The site considered here on acylphosphatase posed a problem of mixed chemistry. Its loops and helices set tryptophan, methionine and proline, which favor burial, beside arginines, which need water or a suitable partner. An antibody Fv had to accommodate both.

Target sequence: MSDRPCRRFRVTGRVQGVWFRASTRREAERLGLSGRAVNLADGSVEVVAAGPQAALDALAAWLRRGPPMARVESVDAEDHPDPGMQGFETG

Starting Fv: VH: EVQLVQSGAEVKKPGASVKVSCKASGYTIIKGVMHWVRQAPGQGLEWIGGILPEYGFTKYRQKFQGRVTMTADTSTSTVYMELSSLRSEDTAVYYCARQTTVEVRGKALLAIDVWGQGTLVTVSS VL: DVQVTQSPSSLSASVGDRVTITCRSSQSLLMADGSNVLSWYLHKPGKAPQLLIYEASNRASGVPDRFSGSGSGTDFTLTISSLQPEDFATYYCMQSLNEPLTFGQGTKVEIK

Predicted structure:
């Protein structure tokens, strides 16, 4: 069960303390994506998302904007093995 | 001028609910988080939760999960906080407070800068 | 949860004194862009909290120059360079990097 398209995004900028993880979860759920969004110690947010390519593309575009109070400086994406998560979690 | 005006003081019995309103003027509430904070007599400030109206998303401090509901009506620029199953320790002044960005040297910084005047909720038998 | 702890819990001072209040966070509040998500508030009975300092060192609009904030990471300081009669109040630091938002326990500044 690891064959779905999956991407890892690293999002930098003013992305912690602005409800970024929660907003990512909501957007991912709207898009039918599974995965997680996690604050990293360096101040960035890691997003791992699995599902249809079109949904992953839509999430990538949304991540560049973020929620209203975020200021996104970069979104780096890479293919990632599907960890098989069901639903979308924050950490 | 940005202002937050809260509903008036409430007196409630244990077990009841209270719904406090916070009406904003001078800014668009959909664009940021509105927080709720309380202060019980003789105590410090305690965050209850917040709402991001654009997505209808809420977060609550764990101790209030299941007893608090925050909602927004963007057409009237009003945010609400409802606290149920009231106890005597819920007696406090309740504040709404907005989170916004402030431009400093071309950089957008975050501040929770404007607070409502406070709403006293008294829970007594 | 991120805890923030203030020191001292109270102090007595005279008008004109230099006052220093410290705030320590259980986790770093430093963001990747170099900002520290720590604020300072003044609170008087019967009034709403008033923002003094946001993001560790930025004075809010209308706040007098005698208030300054400094520090980074886990250790922060609010300084009042020359205490005025209107400054007798309780002061709170607050972190807003992670939910739940947390306040220090407060520092009551009293007239000597």
């Amino acid at each position: 069960m690891s064959d779905r398209p999956c991407r890892r995004f690293r999002v930098t900028g003013r992305v912690q303390g602005v409800w970024f993880r929660a907003s990512t979860r909501r957007e991912a759920e709207r898009l039918g994506l599974s995965g997680r969004a996690v604050n990293l110690a360096d101040g960035s947010v890691e997003v791992v998302a699995a599902g249809p390519q079109a949904a992953l593309d839509a999430l990538a575009a949304w991540l560049r904007r973020g929620p209203p109070m975020a200021r996104v400086e970069s979104v780096d994406a890479e293919d990632h093995p599907d960890p098989g998560m069901q639903g979308f979690e924050t950490g | 001028e940005v202002q937050l005006v809260q509903s008036g003081a409430e007196v409630k019995k244990p077990g009841a609910s209270v719904k406090v309103s916070c009406k904003a003027s001078g800014y668009t509430i959909i664009k940021g988080v509105m927080h709720w904070v309380r202060q019980a007599p003789g105590q410090g400030l305690e965050w209850i939760g917040g709402i991001l109206p654009e997505y209808g998303f809420t977060k609550y401090r764990q101790k209030f999960q299941g007893r608090v509901t925050m909602t927004a009506d963007t057409s009237t620029s009003t945010v609400y906080m409802e606290l149920s199953s009231l106890r005597s320790e819920d007696t406090a002044v309740y504040y709404c407070a907005r989170q916004t960005t402030v431009e400093v040297r071309g950089k957008a910084l975050l501040a929770i800068d404007v607070w409502g005047q406070g709403t006293l909720v008294t829970v007594s038998s | 949860d991120v805890q923030v702890t203030q020191s001292p819990s109270s102090l007595s001072a005279s008008v004109g004194d230099r006052v220093t209040i410290t705030c320590r966070s259980s986790q770093s509040l430093l963001m990747a862009d170099g900002s520290n998500v720590l604020s300072w508030y003044l609170h008087k009975p019967g009034k709403a909290p008033q923002l003094l300092i946001y993001e560790a060192s930025n004075r809010a609009s209308g706040v007098p120059d005698r208030f300054s904030g400094s520090g980074s990471g886990t250790d922060f300081t609010l300084t009042i360079s020359s205490l005025q009669p209107e400054d007798f109040a309780t002061y709170y630091c607050m972190q807003s990097l992670n939910e739940p938002l947390t306040f220090g326990q407060g520092t009551k500044v009293e007239i000597k």

All structures and changes in binding were computed predictions, and none was measured in the laboratory. Each mutant was built from and compared with the best design so far, the incumbent. Binder residues are marked VH or VL, and unmarked residues belong to the target. Numbering runs sequentially along each chain and follows no antibody scheme.

## Mutant 1: VH 57 and 58, VL 33

With tryptophan in place of VH Phe57, arginine in place of VH Thr58 and phenylalanine in place of VL Asp33, the mutant looked like a step backward in predicted binding. Neither it nor the starting Fv could be placed reliably on the target, so contacts offered no explanation. The start remained the incumbent.

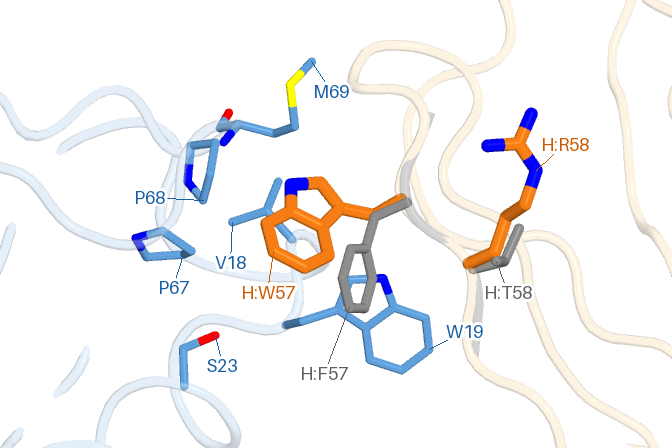
VH Phe57 to tryptophan and VH Thr58 to arginine near Trp19, Ser23 and Pro68, with the old binder laid onto the new pose, old side chains gray, new ones orange and target residues blue. Dashes in these pictures mark polar contacts in a single prediction; the description keeps to bonds found in a majority of the models.

## Mutant 2: VH 50

Once aspartate stood in place of VH Gly50, the Fv became a weaker predicted binder, and the change was dropped. It added bulk and charge to CDR-H2 where there had been no side chain, but the binding geometry was too uncertain to show whether either mattered.

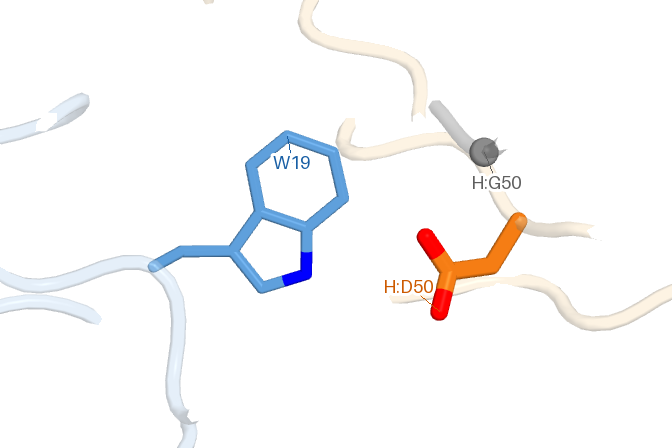
Aspartate in place of VH Gly50, shown with Trp19.

## Mutant 3: VH 52

The mutant with tyrosine in place of VH Leu52 was predicted to bind less strongly than the incumbent. A phenol ring needs more room than leucine, though without a dependable model of either complex, crowding remained conjecture. Leucine stayed.

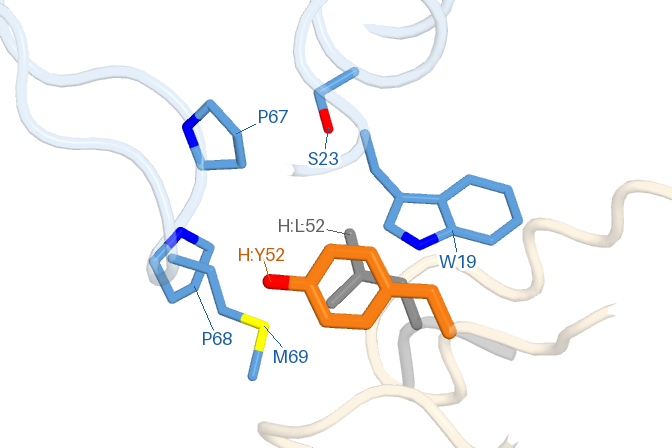
Tyrosine in place of VH Leu52, with Trp19, Pro68 and Met69.

## Mutant 4: VH 58, 106 and 109

Glutamine in place of VH Thr58, proline in place of VH Gly106 and methionine in place of VH Leu109 together hurt predicted binding. Proline could have restricted the CDR-H3 backbone, but the complex remained ill defined and the changes could not be judged separately. None was kept.

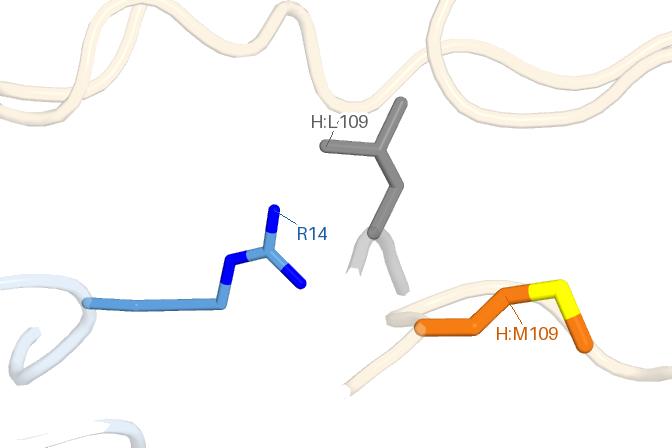
Methionine in place of VH Leu109, shown with Arg14.

## Mutant 5: VH 101

Serine in place of VH Thr101 looked like a wash in the prediction. The change removed a methyl group from CDR-H3 and preserved the hydroxyl. Serine only grazed Met69, and the incumbent, which stood, offered no reliable geometry for comparison.

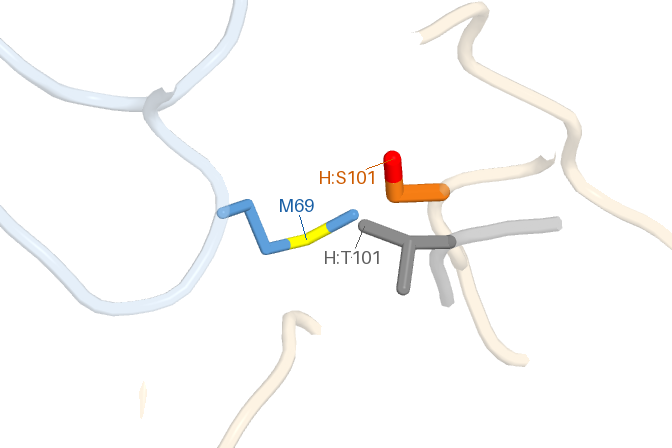
Serine in place of VH Thr101, shown with Met69.

## Mutant 6: VL 31

Once glutamine was introduced in place of VL Met31, modelled binding became neither tighter nor weaker. The new amide in CDR-L1 brushed Arg14 and Gln16, perhaps too lightly to count. Methionine was retained.

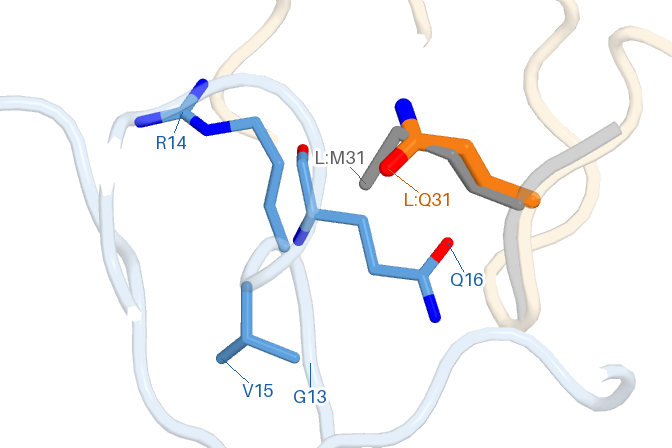
Glutamine in place of VL Met31, with Gly13, Arg14, Val15 and Gln16.

## Mutant 7: VH 57

The mutant with leucine in place of VH Phe57 was predicted to bind far more strongly and became the incumbent. Whereas the starting Fv had no well-defined placement, this one rested its CDR-H2 leucine against Trp19 and the helical residues Ala22, Ser23 and Arg26. A branched aliphatic side chain plausibly fitted between the indole and the helix better than a broad, rigid ring.

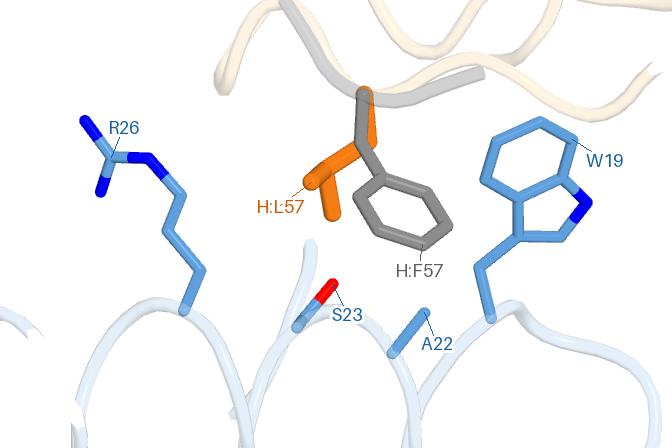
Leucine in place of VH Phe57, with Trp19, Ala22, Ser23 and Arg26.

## Mutant 8: VL 55

Tryptophan in place of VL Glu55 hurt predicted binding severely and was rejected. The CDR-L2 glutamate had formed a salt bridge with Arg14, and after the change the Fv could no longer be positioned with confidence. Removing the arginine's counter-charge was a likely cause.

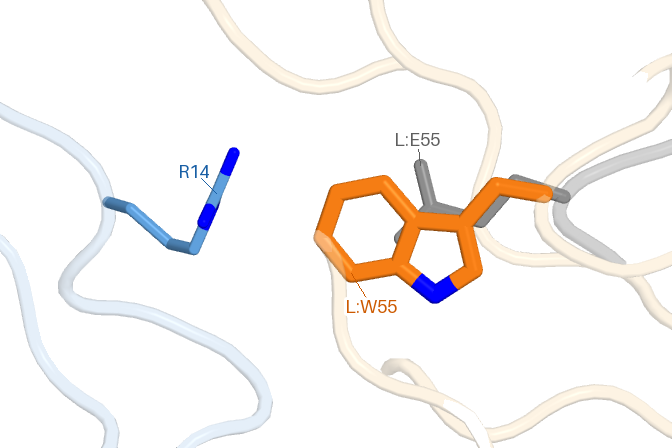
Tryptophan in place of VL Glu55, shown with Arg14.

## Mutant 9: VH 57

Proline in place of VH Leu57 looked like a setback for computed binding. It still met Trp19, Ala22 and Arg26 but gave up Ser23. Although the VH Gly56 backbone gained a hydrogen bond to Arg26, packing was lost between VH Glu54 and Pro68, VH Tyr55 and Arg26, and VL Met31 and Arg14. The constrained ring may have shifted the whole fit, and leucine stayed.

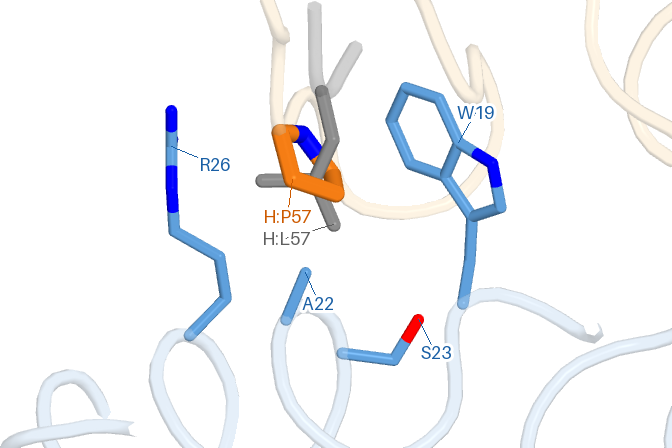
Proline in place of VH Leu57, with Trp19, Ala22, Ser23 and Arg26.

## Mutant 10: VH 55

With arginine in place of VH Tyr55, the Fv became a weaker binder in the model. Tyrosine had lain against Ser23, Arg26, Trp62 and Pro67 and hydrogen-bonded to Trp62. Arginine kept the Ser23 contact and a backbone hydrogen bond to Arg26, and it formed a salt bridge with Glu27, but it also approached the like charge of Arg30. The ion pair apparently could not repay that repulsion and the lost packing. Tyrosine was retained.

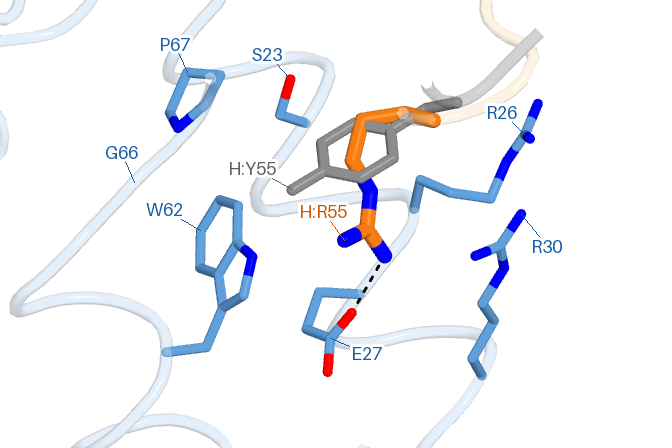
Arginine in place of VH Tyr55, with Ser23, Arg26, Glu27, Arg30 and Trp62.

## Mutant 11: VH 100

The mutant with isoleucine in place of VH Thr100 was computed to bind more strongly and became the incumbent. Both side chains merely skimmed Met69, so direct contact did not explain the gain. Elsewhere, VH Ala108 came to rest on Arg14 while VL Met31 ceased to pack there, suggesting an indirect adjustment of CDR-H3.

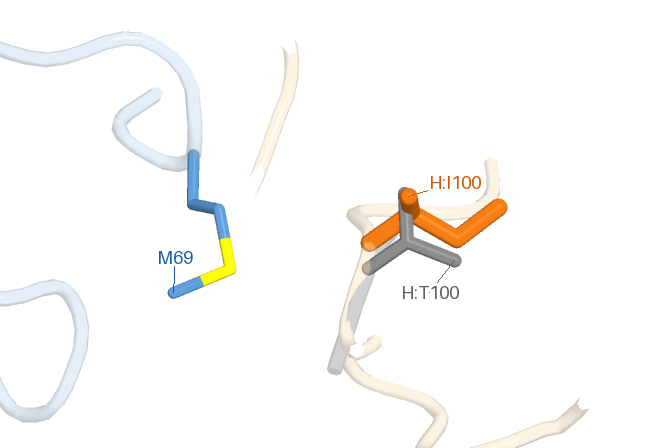
Isoleucine in place of VH Thr100, shown with Met69.

## Mutant 12: VH 31

Serine in place of VH Lys31 was neutral for predicted binding and was not adopted. Either residue made only glancing contact with Pro68 and Met69, consistent with a peripheral CDR-H1 position where length and charge mattered little.

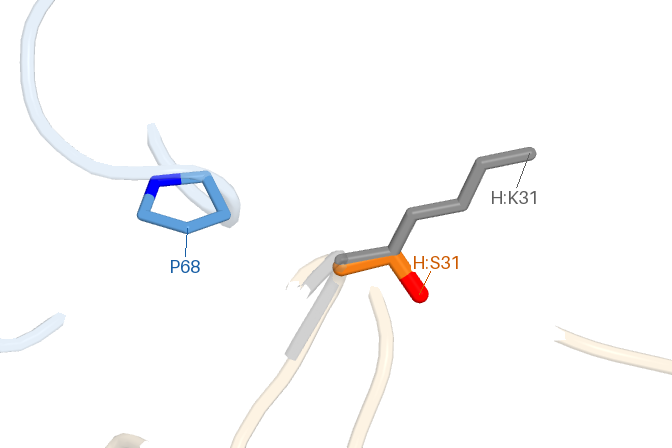
Serine in place of VH Lys31, shown with Pro68.

## Mutant 13: VH 54 and 57, VL 32

With phenylalanine in place of VH Glu54, threonine in place of VH Leu57 and arginine in place of VL Ala32, the mutant looked like a large step backward in predicted binding. VH 54 still met Pro68 and VL 32 still met Asp42, but threonine held only Trp19 and left the helix. Packing also lapsed between VH Tyr55 and Pro67 and between VH Thr101 and Met69, while VL Met31 traded Gln16 for Arg14. The short, polar threonine was a plausible cause, though it was never tested alone. The incumbent stood.

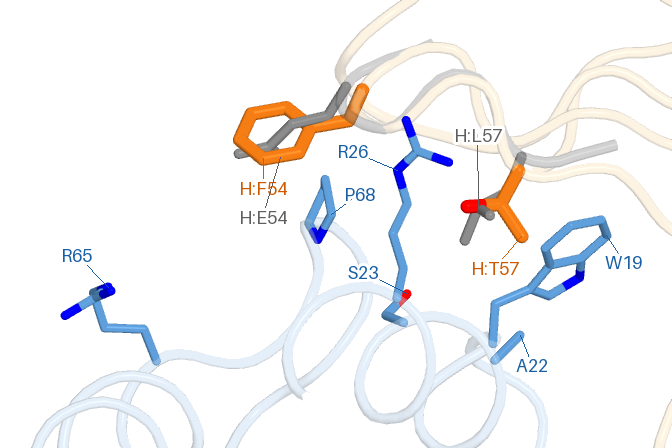
Threonine in place of VH Leu57 and phenylalanine in place of VH Glu54, with Trp19, Ala22, Ser23, Arg26 and Pro68.

## Mutant 14: VL 55

Once tryptophan was put in place of VL Glu55, now alongside VH Ile100, the Fv became a far weaker predicted binder. As before, the Arg14 salt bridge disappeared and no trustworthy complex emerged. The change was set aside.

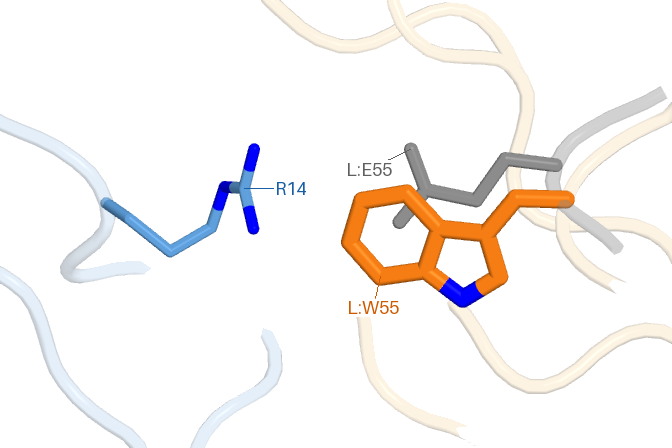
Tryptophan in place of VL Glu55, shown with Arg14.

## Mutant 15: VH 55, 57 and 110

The mutant with arginine in place of VH Tyr55, valine in place of VH Leu57 and serine in place of VH Leu110 was predicted to bind less strongly and was discarded. Arginine exchanged the tyrosine's packing for a salt bridge with Glu27, close to the positive charges of Arg30 and Arg65. Valine fell short of Ser23. VH Leu110 had covered Arg14, Val18 and Met69, whereas serine scarcely reached Arg14. VL Asp33 gained a salt bridge with Arg14, and VL Met31 lost Gln16. Reduced packing probably outweighed the new ion pairs, though the share of each change was unknown.

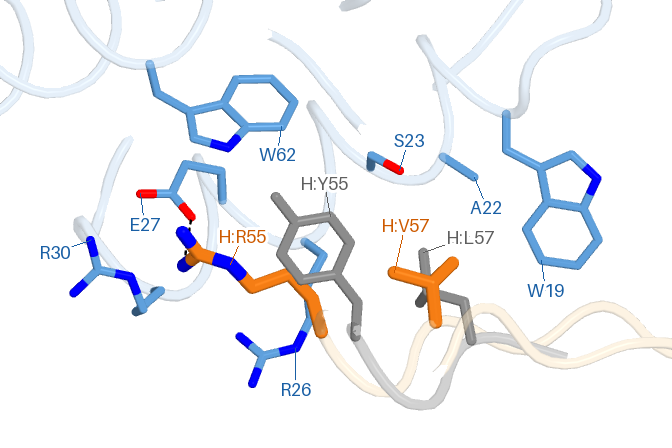
Arginine in place of VH Tyr55 and valine in place of VH Leu57, with Trp19, Ser23, Arg26, Glu27 and Arg30.

## Mutant 16: VH 55

Tryptophan in place of VH Tyr55 hurt modelled binding. The indole still lay against Ser23, Arg26 and Trp62, and VL Met31 regained Arg14. However, the Pro67 contact was lost, as were the hydrogen bonds that the incumbent's tyrosine made to Trp62 and Arg65. Aromatic character alone seemed insufficient, and tyrosine stayed.

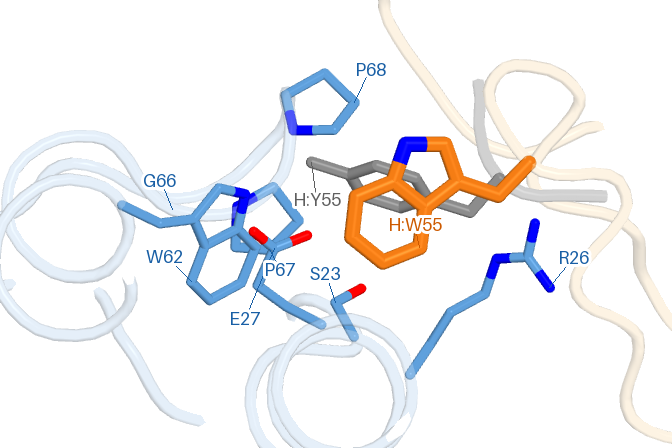
Tryptophan in place of VH Tyr55, with Ser23, Arg26, Trp62 and Pro67.

## Mutant 17: VH 33

Serine in place of VH Val33 looked like an even trade in predicted binding and was not adopted. Valine had touched Trp19 and Met69, while serine kept only Trp19. VH Thr101 also stopped packing against Met69, and VL Met31 moved from Gln16 to Arg14. These differences apparently cost little or offset one another.

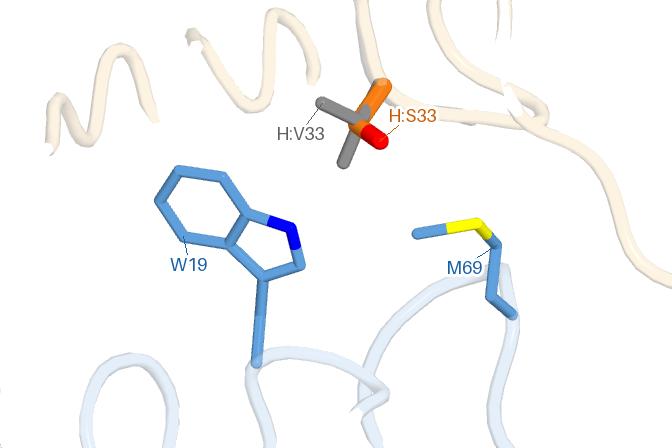
Serine in place of VH Val33, with Trp19 and Met69.

## Mutant 18: VH 30 and 33, VL 55

With threonine in place of VH Ile30, serine in place of VH Val33 and tryptophan in place of VL Glu55, the Fv became a tighter predicted binder, and all three changes were kept. Threonine, like isoleucine, only grazed Pro68, and serine this time held both Trp19 and Met69. Tryptophan lay against Arg14, whose salt bridge passed from VL Glu55 to VL Asp33. Packing was lost between VH Leu52 and Pro68, VH Thr101 and Met69, and VH Leu110 and Arg14.

An indole can pair well with a guanidinium group, and it may have been acceptable here because another carboxylate met the charge. Yet the tryptophan alone had twice fared far worse, the serine alone had been neutral, and the threonine was never isolated. The gain could be credited only to the combination.

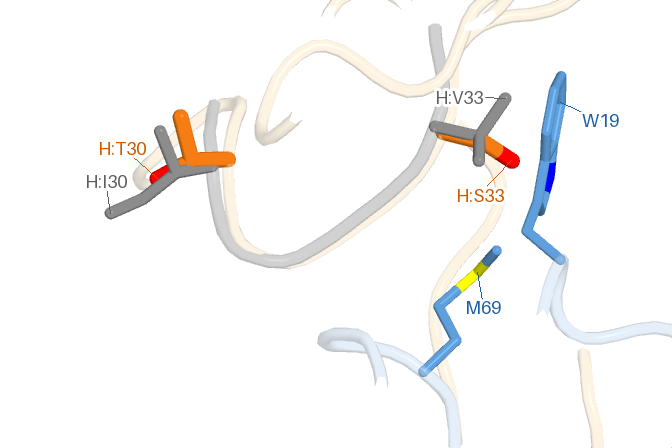
Serine in place of VH Val33 and threonine in place of VH Ile30, with Trp19 and Met69.

## What the predictions favored

Mutant 18 ranked highest, far above the start in predicted binding and with a confidently modelled interface. It differed from the start in carrying VH Thr30, VH Ser33, VH Leu57, VH Ile100 and VL Trp55.

Final Fv: VH: EVQLVQSGAEVKKPGASVKVSCKASGYTITKGSMHWVRQAPGQGLEWIGGILPEYGLTKYRQKFQGRVTMTADTSTSTVYMELSSLRSEDTAVYYCARQITVEVRGKALLAIDVWGQGTLVTVSS VL: DVQVTQSPSSLSASVGDRVTITCRSSQSLLMADGSNVLSWYLHKPGKAPQLLIYWASNRASGVPDRFSGSGSGTDFTLTISSLQPEDFATYYCMQSLNEPLTFGQGTKVEIK

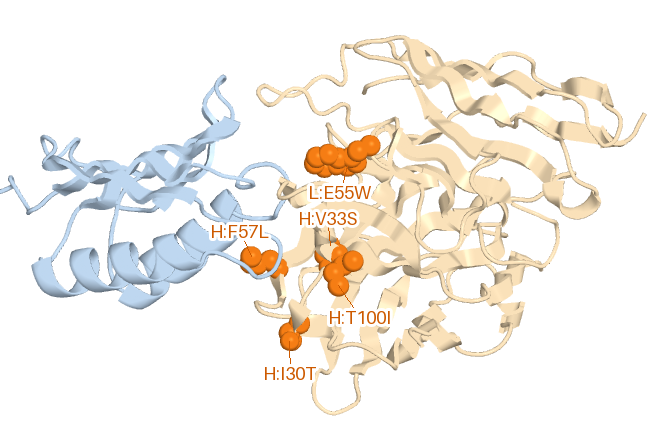
The whole final complex, with the target pale blue, the binder pale orange and side chains that differ from the start as orange spheres.

The clearest preferences lay in CDR-H2. The predictions favored leucine at VH 57, spanning Trp19, Ala22 and Ser23, and tyrosine at VH 55, lying between the Arg26 helix and Pro67 with a hydrogen bond to Trp62. VH Ser33, VH Leu52 and VH Lys59 also covered Trp19. In CDR-H3, isoleucine was preferred to threonine at VH 100, while VH Leu110 met Val18, VH Thr101 hydrogen-bonded to the Met69 backbone, and VH Glu103, never varied, paired with Arg71. Arg14 appeared to want a carboxylate, from either VL Glu55 or VL Asp33.

The predictions disfavored phenylalanine or proline at VH 57, arginine or tryptophan at VH 55 and, in the starting background, aspartate at VH 50 or tyrosine at VH 52. They favored tryptophan at VL 55 only in a combination that left Arg14 with an acidic partner.